# Mutating a nanobody against a bacterial CYTH domain-containing protein

Target, a CYTH domain-containing protein: MGTCGQAEIELKFPLPGPETTREKLLQLGFVSHGRLFEHNLVLDTPEGALAADGRLLRLRRDDSIRLTFKEPHEEAALHGRFKAKRESELEVADFETLRHIFQRLGFTKERIYEKYREHFTRADRVCAELDCLPHLGYFLELEAPPEKIEEVAAALGLDPASGKRENYFRLFTDYCAARGLELQDMRFADERPA

Starting nanobody, numbered sequentially: QVQLVETGGGLVQPGGSLRLSCTASGFTFSDYFVTWYRQAPGKQRELVAVIESEYGNTNYTDSVRGRFTISRDNTKNMVYLQMNSLKPEDTAVYYCNVNISPSWGQGTQVTVSS

This is the structural model for those sequences.
């Protein structure tokens, strides 16, 4: 299975390149599960109703097809900036059929992001993702309890303070604004075959 | 200080070829994700081609697939865009960029006219 446990914190560390970090992950006992191309379709109403409520509806294709719905925890679970999110996810058989169903239900606003991801796990349930994003380049994503994130980041020679909590679309929006780019989707170029 | 310089543009007839070069001072391309963008008059700047640092994977926008090839020569610290079978629609200013640079170079003009 190779999936992380129920991590509470996710941080993304920008990298100039992946080679040194990948070597250190292996030295720290992480096991690679291979590198996959991901096509991610984020769905919303034309008015952006899901995003406005802190929700995410995503259809992802890599070596499988998965539907993910993220939503805020009930208010009693919110404390400061560490917002926990409830995530519901299931594997589905057909990407285009499900996309069509959601469009007919009114989720017609689409945003696409692609990435290459190498997934790593370790026996203590820390997850690491070595990501390559269009435009943005390389990131290490760590998912773990906060104290383990600090330990692993330090062991990798990364400053924990440089970790970003924003999702990739927010990082992309900021990237584009700084450079005068008016792009909606994070795509390399050509879509991978469905 | 990072400086990127694009060269190799020019005027060419439809069906012709050009080879663009991206050179850098102050850092080594082999460690970075490098992207070619282009901007035609009155249009938004768009991604054309990308080459990854370690894996060497390349990706292209649909309109150039099969005609353009991005490549890297790490011994010369250079990235290239070989442009074949050029069309008038390829007319644009071409820019190279690395993922860590917030600024654009001057670019190199490619004009494809009959």
């Amino acid at each position: 299975m190779g999936t992380c446990g129920q991590a509470e914190i996710e941080l993304k560390f920008p990298l100039p390149g992946p080679e040194t970090t990948r070597e250190k992950l292996l030295q720290l006992g992480f096991v690679s599960h291979g590198r996959l191309f991901e096509h991610n379709l984020v769905l919303d109403t034309p008015e952006g109703a899901l995003a406005a409520d802190g929700r995410l509806l995503r259809l992802r294709r890599d070596d499988s097809i998965r539907l993910t719905f993220k939503e805020p925890h009930e208010e009693a679970a919110l404390h400061g900036r560490f917002k926990a999110k409830r995530e519901s996810e299931l594997e589905v058989a057909d990407f285009e059929t499900l996309r069509h169903i959601f469009q007919r239900l009114g989720f017609t606003k689409e945003r696409i992001y692609e990435k290459y991801r190498e997934h790593f796990t370790r026996a203590d349930r820390v997850c690491a993702e070595l990501d390559c994003l269009p435009h943005l380049g390389y990131f290490l994503e760590l998912e773990a309890p906060p104290e383990k994130i600090e330990e692993v980041a330090a062991a990798l020679g990364l400053d924990p303070a440089s970790g970003k909590r924003e999702n990739y679309f927010r990082l992309f929006t900021d990237y584009c604004a700084a450079r005068g780019l008016e792009l909606q989707d994070m795509r390399f170029a050509d879509e991978r075959p469905a | 200080q990072v400086q990127l310089v694009e060269t190799g543009g020019g005027l060419v007839q439809p069906g012709g070829s050009l080879r663009l070069s991206c050179t850098a001072s102050g850092f080594t391309f082999s460690d970075y994700f490098v992207t070619w963008y282009r901007q035609a008059p009155g249009k938004q700047r768009e991604l054309v081609a990308v080459i990854e640092s370690e894996y060497g994977n390349t990706n292209y926008t649909d309109s150039v697939r099969g005609r353009f090839t991005i490549s890297r020569d790490n011994t010369k610290n250079m990235v290239y865009l070989q442009m074949n079978s050029l069309k008038p629609e390829d007319t644009a200013v071409y820019y190279c960029n690395v993922n860590i640079s917030p600024s654009w170079g001057q670019g190199t003009q490619v004009t494809v006219s009959s």

All structures and binding outcomes here come from computation, not experiment.

## 1. N57W

Asn57, in the nanobody's CDR2, only grazes the target's Arg35 and Tyr116. The N57W mutant is predicted to bind less strongly than the starting design, which remains the current lead. It cannot be placed reliably on the target, perhaps because an indole is too bulky for this edge of the site.

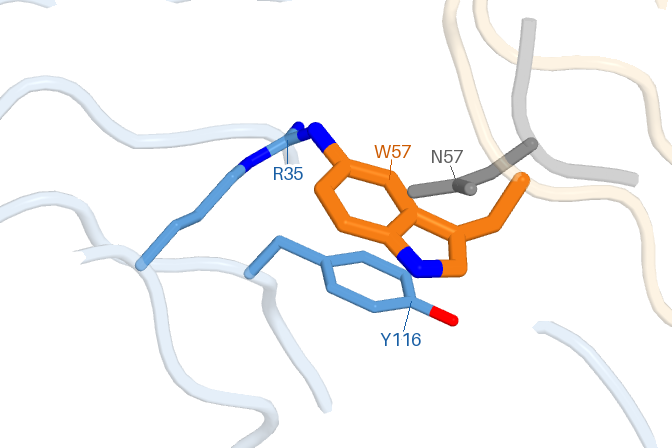
N57W beside target Arg35 and Tyr116, with the old side chain gray, the new one orange and target residues blue. In every panel, a dashed line is a polar contact in that particular model; the description keeps to bonds found in a majority of the models.

## 2. Y55N

Tyr55 of CDR2 rests against target Arg35 and hydrogen-bonds to Glu118. Versus the current lead, Y55N is predicted to be the stronger binder, and it is carried forward. Asn55 makes no lasting contact, and the binder's Phe33 leaves target Pro134. However, the binder's Glu52 and Asn59 gain hydrogen bonds to target Tyr138 and Tyr116, respectively. Removing the ring may let CDR2 settle better.

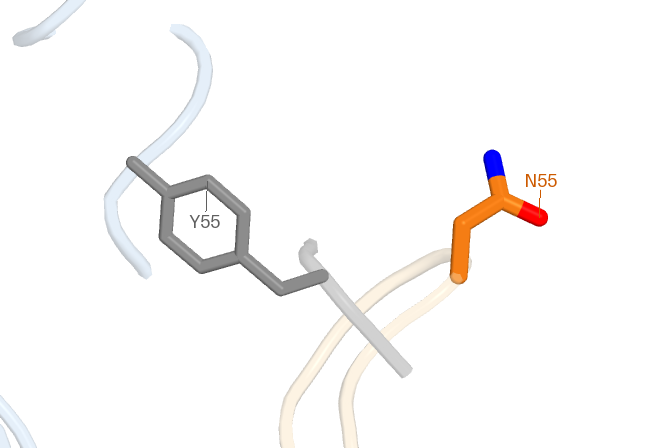
Y55N, with the old binder laid onto the new pose and no target residue near enough to draw.

## 3. N97E

Asn97 of CDR3 lightly contacts Tyr175 and Arg179 on a target helix. N97E is predicted to be strongly unfavorable for binding and is discarded. No credible complex emerges, despite the nearby positive charge. Glutamate may be too long, or too costly to shield from water here.

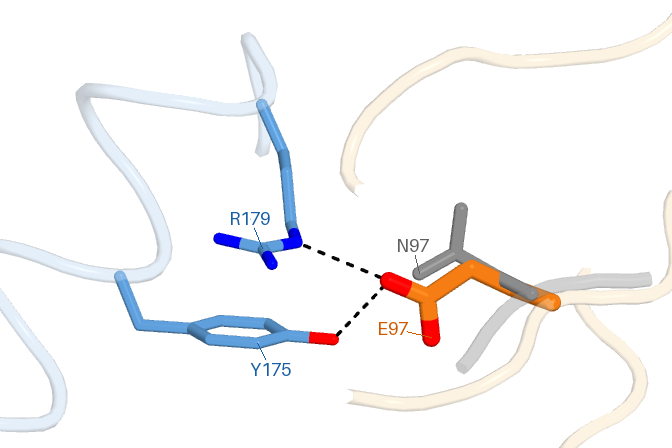
N97E near target Tyr175 and Arg179.

## 4. F33R

Phe33 of CDR1 lies against the target's Cys132, Gly137, Tyr138 and Phe188. In the model, F33R binds far less strongly than the current lead, so phenylalanine stays. The mutant has no dependable pose, plausibly because this largely nonpolar patch offers a buried charge no partner.

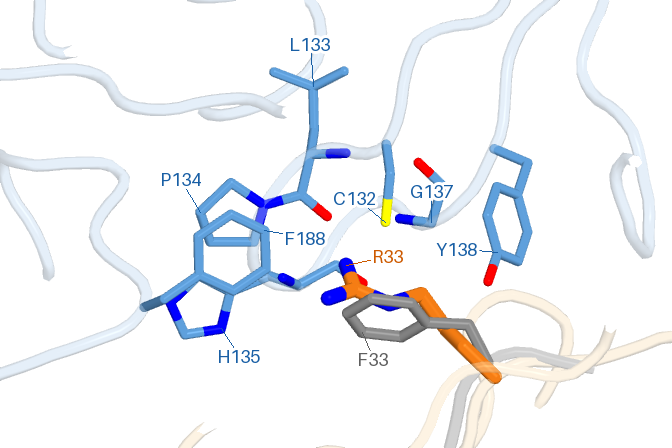
F33R laid onto the earlier pose, among target residues including Cys132, Tyr138 and Phe188.

## 5. F33M, S53T and N59F

Phe33 is replaced along with two CDR2 residues: Ser53, whose backbone hydrogen-bonds to target Tyr138, and Asn59, which hydrogen-bonds to Tyr116 and touches Phe188. This mutant is predicted to be the stronger binder and becomes the current lead.

Met33 fits against target Pro134, His135 and Tyr138, Phe59 meets Tyr116 and Phe188, and Thr53 holds no steady contact. The binder's Leu47 gains target Ala189, while its Glu52 loses Cys132. Better nonpolar packing may outweigh the lost hydrogen bonds, but no single mutation can be credited.

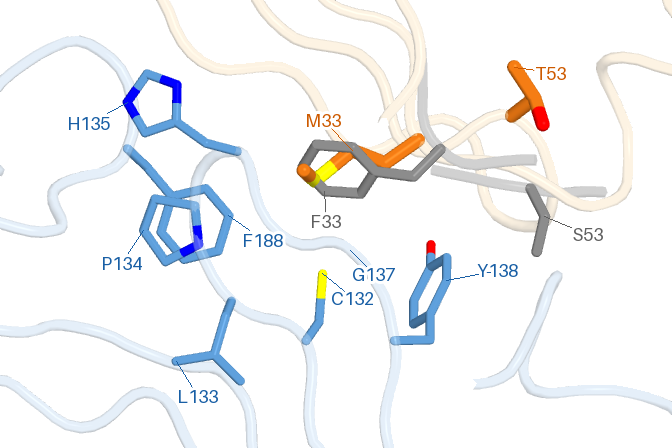
F33M and S53T, with target residues including Pro134, His135 and Tyr138.

## 6. E52V

Glu52 of CDR2 forms a salt bridge with target Arg35 and a hydrogen bond with Tyr138. E52V is predicted to be highly unfavorable for binding and is dropped. No reliable pose is found. Valine can make neither interaction, suggesting that the carboxylate anchors the loop.

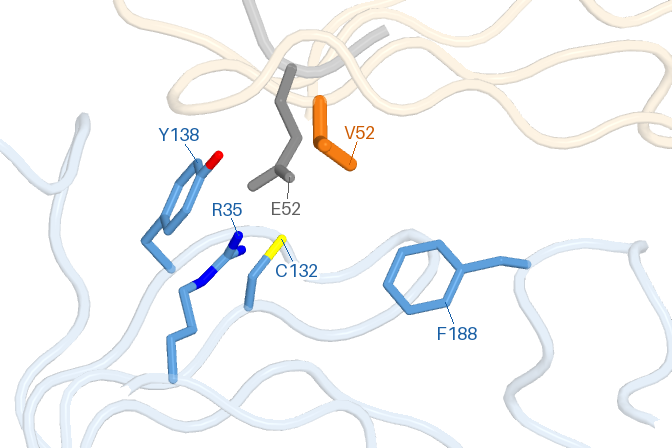
E52V near target Arg35, Cys132, Tyr138 and Phe188.

## 7. E52G and S101G

Glycine replaces both Glu52, the partner of target Arg35 and Tyr138, and CDR3's Ser101, whose backbone hydrogen-bonds to target Arg179. The mutant is expected to bind much less strongly than the current lead and is not kept. It docks differently, with Gly52 brushing target Leu181 and Gly101 brushing Cys132, Tyr138 and Phe188. Losing the carboxylate could suffice, as with E52V, though added loop flexibility may contribute.

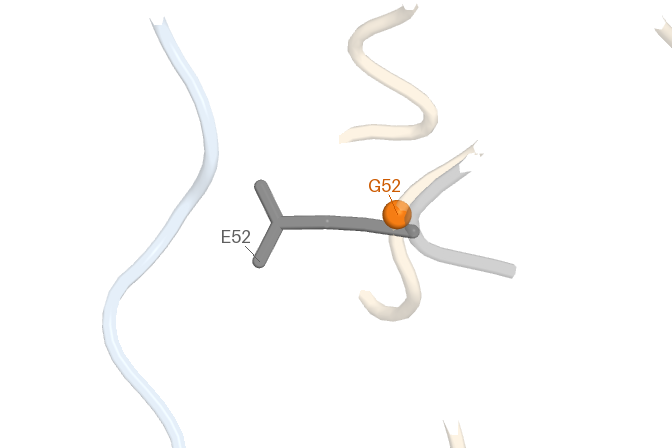
E52G, with the old binder laid onto the new pose and no target residue within drawing range.

## 8. F59L and S101D

The binder's Phe59 sits against target Tyr116 and Phe188, and its Ser101 bonds to Arg179 through the backbone. Versus the current lead, this mutant is predicted to be by far the weaker binder and is set aside. Its placement is uncertain. Leucine may cover the aromatic pair less well, or aspartate may disturb CDR3; the effects cannot be separated.

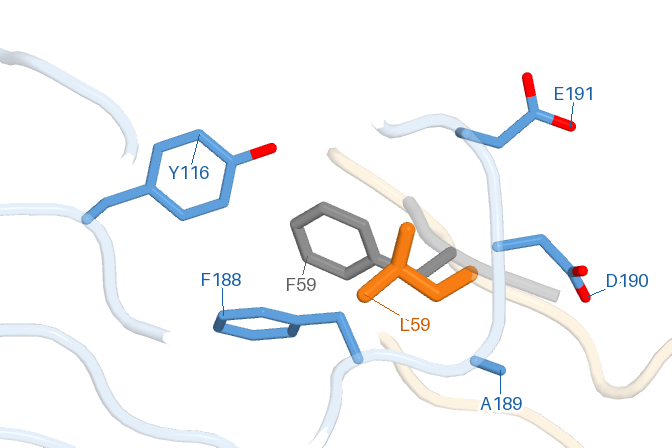
F59L near target Tyr116, Phe188, Ala189, Asp190 and Glu191.

## 9. D31N, Y32W and I100V

In CDR1, Asp31 shares a backbone hydrogen bond with target Gly17, and Tyr32 leans on Pro16. Ile100 of CDR3 has no stable contact. Together, the mutations are predicted to be unfavorable for binding, and the current lead stands.

Asn31 lacks the hydrogen bond and merely skims target Pro16, Gly17 and Tyr138. Trp32 still meets Pro16, Val100 grazes Arg179, and the binder's Leu47 loses Ala189. A small displacement of CDR1 may be responsible.

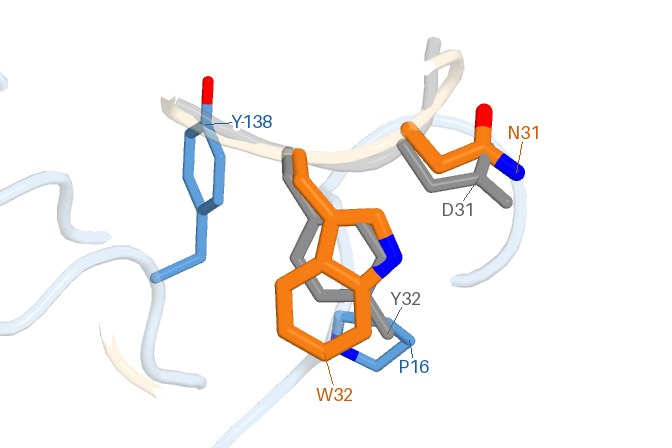
D31N and Y32W beside target Pro16 and Tyr138.

## 10. N99H

Asn99 of CDR3 touches target Leu136 and hydrogen-bonds to its backbone, while its own backbone bonds to Arg179. N99H is modelled to bind less strongly than the current lead and is not retained. His99 keeps no steady contact and the pose shifts, separating the binder's Met33 from target Pro134 and Tyr138, and its Leu47 from Ala189. The ring is probably too large to bond in the same place.

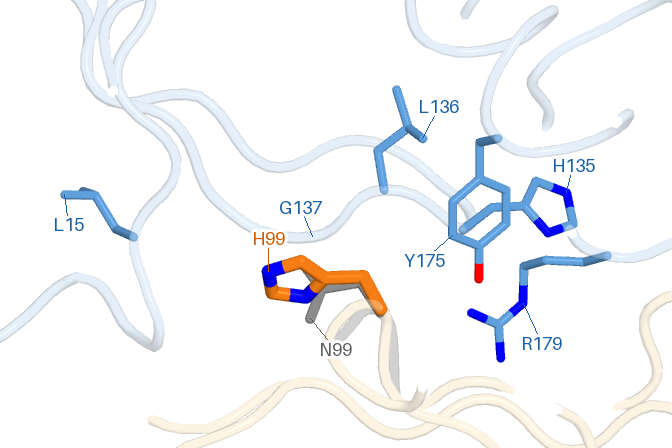
N99H amid target residues including Leu136, Tyr175 and Arg179.

## 11. Y32W and S101R

The binder's Tyr32 contacts target Pro16, and its Ser101 backbone bonds to Arg179. Versus the current lead, this mutant is predicted to be a much weaker binder and is abandoned. It adopts another pose, in which Trp32 grazes target Arg35 and Arg101 pairs with Glu191. Trp32 kept its place in mutant 9, so repulsion between Arg101 and target Arg179 is a plausible but unisolated cause.

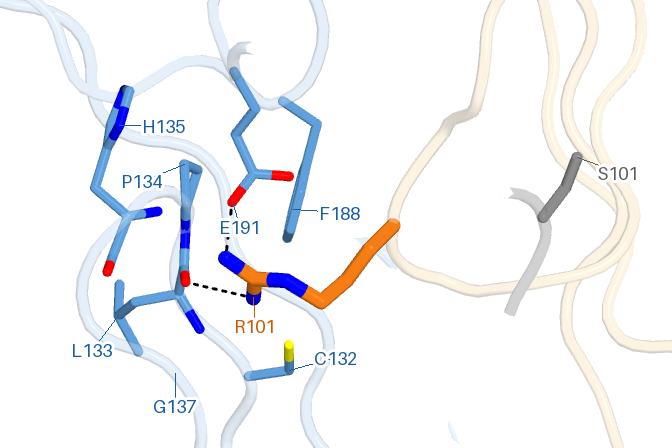
S101R, with the old binder laid onto the new pose, near target residues including Phe188 and Glu191.

## 12. Y32G and N99S

These mutations shrink the binder's Tyr32, which rests on target Pro16, and Asn99, which bonds to Leu136 and Arg179. The pair is predicted to be favorable for binding, and the mutant becomes the current lead.

Ser99 preserves the hydrogen bond to the Leu136 backbone and fits against Leu136 and Tyr175. Gly32 makes only faint contacts, but neighboring Asp31 now lies against target Gly17 and Pro18 and hydrogen-bonds to the Glu19 backbone. Smaller side chains may let both loops approach more closely, though their separate contributions are unknown.

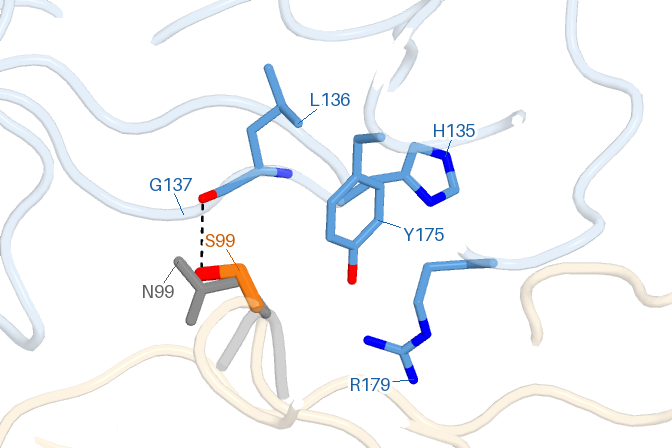
N99S with target His135, Leu136, Gly137, Tyr175 and Arg179.

## 13. E52D, N55Y and P102L

The binder's Glu52 pairs with target Arg35, hydrogen-bonds to Tyr138 and touches Cys132. Its Asn55 just reaches Arg35, and CDR3's Pro102 just reaches Arg179. The mutant is predicted to bind far less strongly than the current lead and is discarded. No trustworthy pose results. Aspartate may be too short to engage both polar partners, and Tyr55 reverses an earlier gain, but the cause remains unresolved.

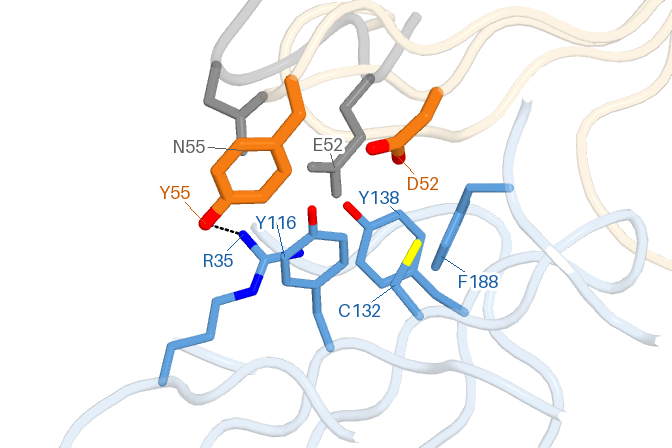
E52D and N55Y near target residues including Arg35, Tyr116 and Tyr138.

## 14. G32L, S99G and S101M

The binder's Gly32 skims target Pro16, Gly17 and Tyr138, its Ser99 bonds to Leu136, and its Ser101 to Arg179. Versus the current lead, this mutant is expected to be much the weaker binder and is dropped. It cannot be positioned with confidence. Gly99 lacks the bonding hydroxyl, and either enlarged side chain could crowd the interface.

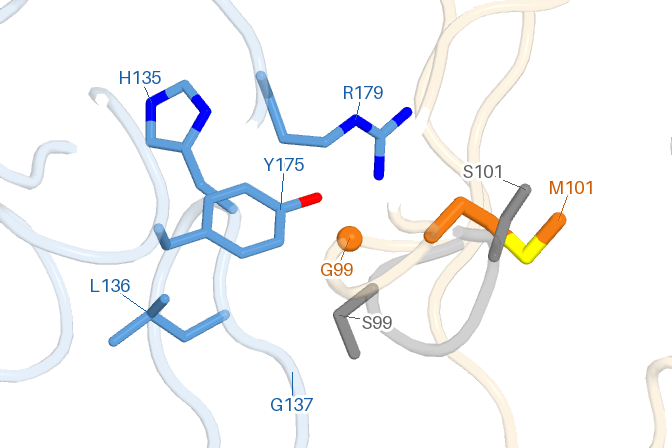
S99G and S101M laid onto the earlier pose, near target residues including Leu136, Tyr175 and Arg179.

## 15. G32I and S103Y

Gly32 of CDR1 lies lightly against target Pro16, Gly17 and Tyr138, while Ser103 of CDR3 grazes Arg179. The pair is predicted to be strongly unfavorable for binding, leaving the current lead unchanged. No convincing complex forms. Added bulk in either loop may obstruct docking, although such light contacts explain little.

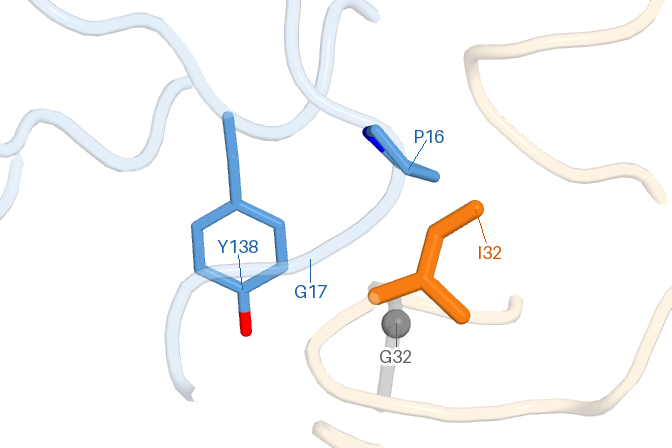
G32I laid onto the earlier pose, beside target Pro16, Gly17 and Tyr138.

## What the predictions favor

The best design is mutant 12, which carries Y32G, F33M, S53T, Y55N, N59F and N99S. It has a confidently modelled interface and is predicted to bind far better than the starting nanobody.

Final sequence: QVQLVETGGGLVQPGGSLRLSCTASGFTFSDGMVTWYRQAPGKQRELVAVIETENGNTFYTDSVRGRFTISRDNTKNMVYLQMNSLKPEDTAVYYCNVSISPSWGQGTQVTVSS

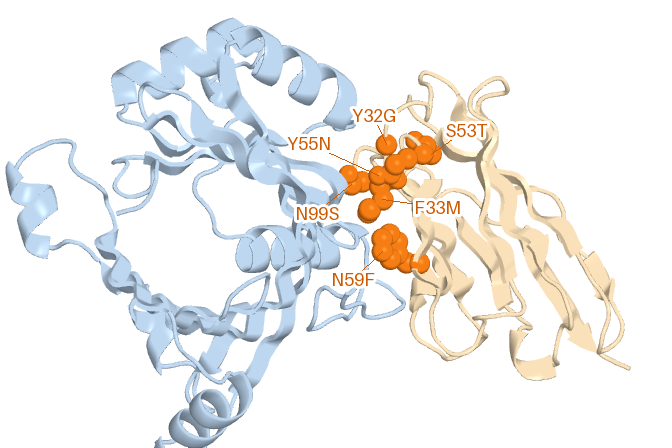
The final complex, with the target pale blue, the binder pale orange and side chains that differ from the start as orange spheres.

The predictions favor glutamate at binder position 52, bridging target Arg35 and Tyr138, and a nonpolar residue at 33 against the stretch from Pro134 to Tyr138. In CDR3, they favor a small hydrogen-bonding residue at 99 for the Leu136 backbone, neutral Asn97 for Tyr175 and Arg179, and Ser101, whose backbone also holds Arg179. Asparagine is preferred to tyrosine at 55. Phe59, against target Tyr116 and Phe188, and Gly32, which may bring Asp31 toward target Gly17 to Glu19, are supported only in combination.

The untested framework contacts complete the modelled interface. Tyr37 and Leu47 meet target His135, Arg45 and Trp104 meet Leu181, Gln44 bonds to Glu182, and Tyr60 and Arg65 engage Asp190.

Single mutants argue against arginine at 33, valine at 52, tryptophan at 57, glutamate at 97 and histidine at 99. Every mutant that replaces Ser101 or introduces a new bulky residue at 32 is also predicted to bind worse, though always with other mutations present.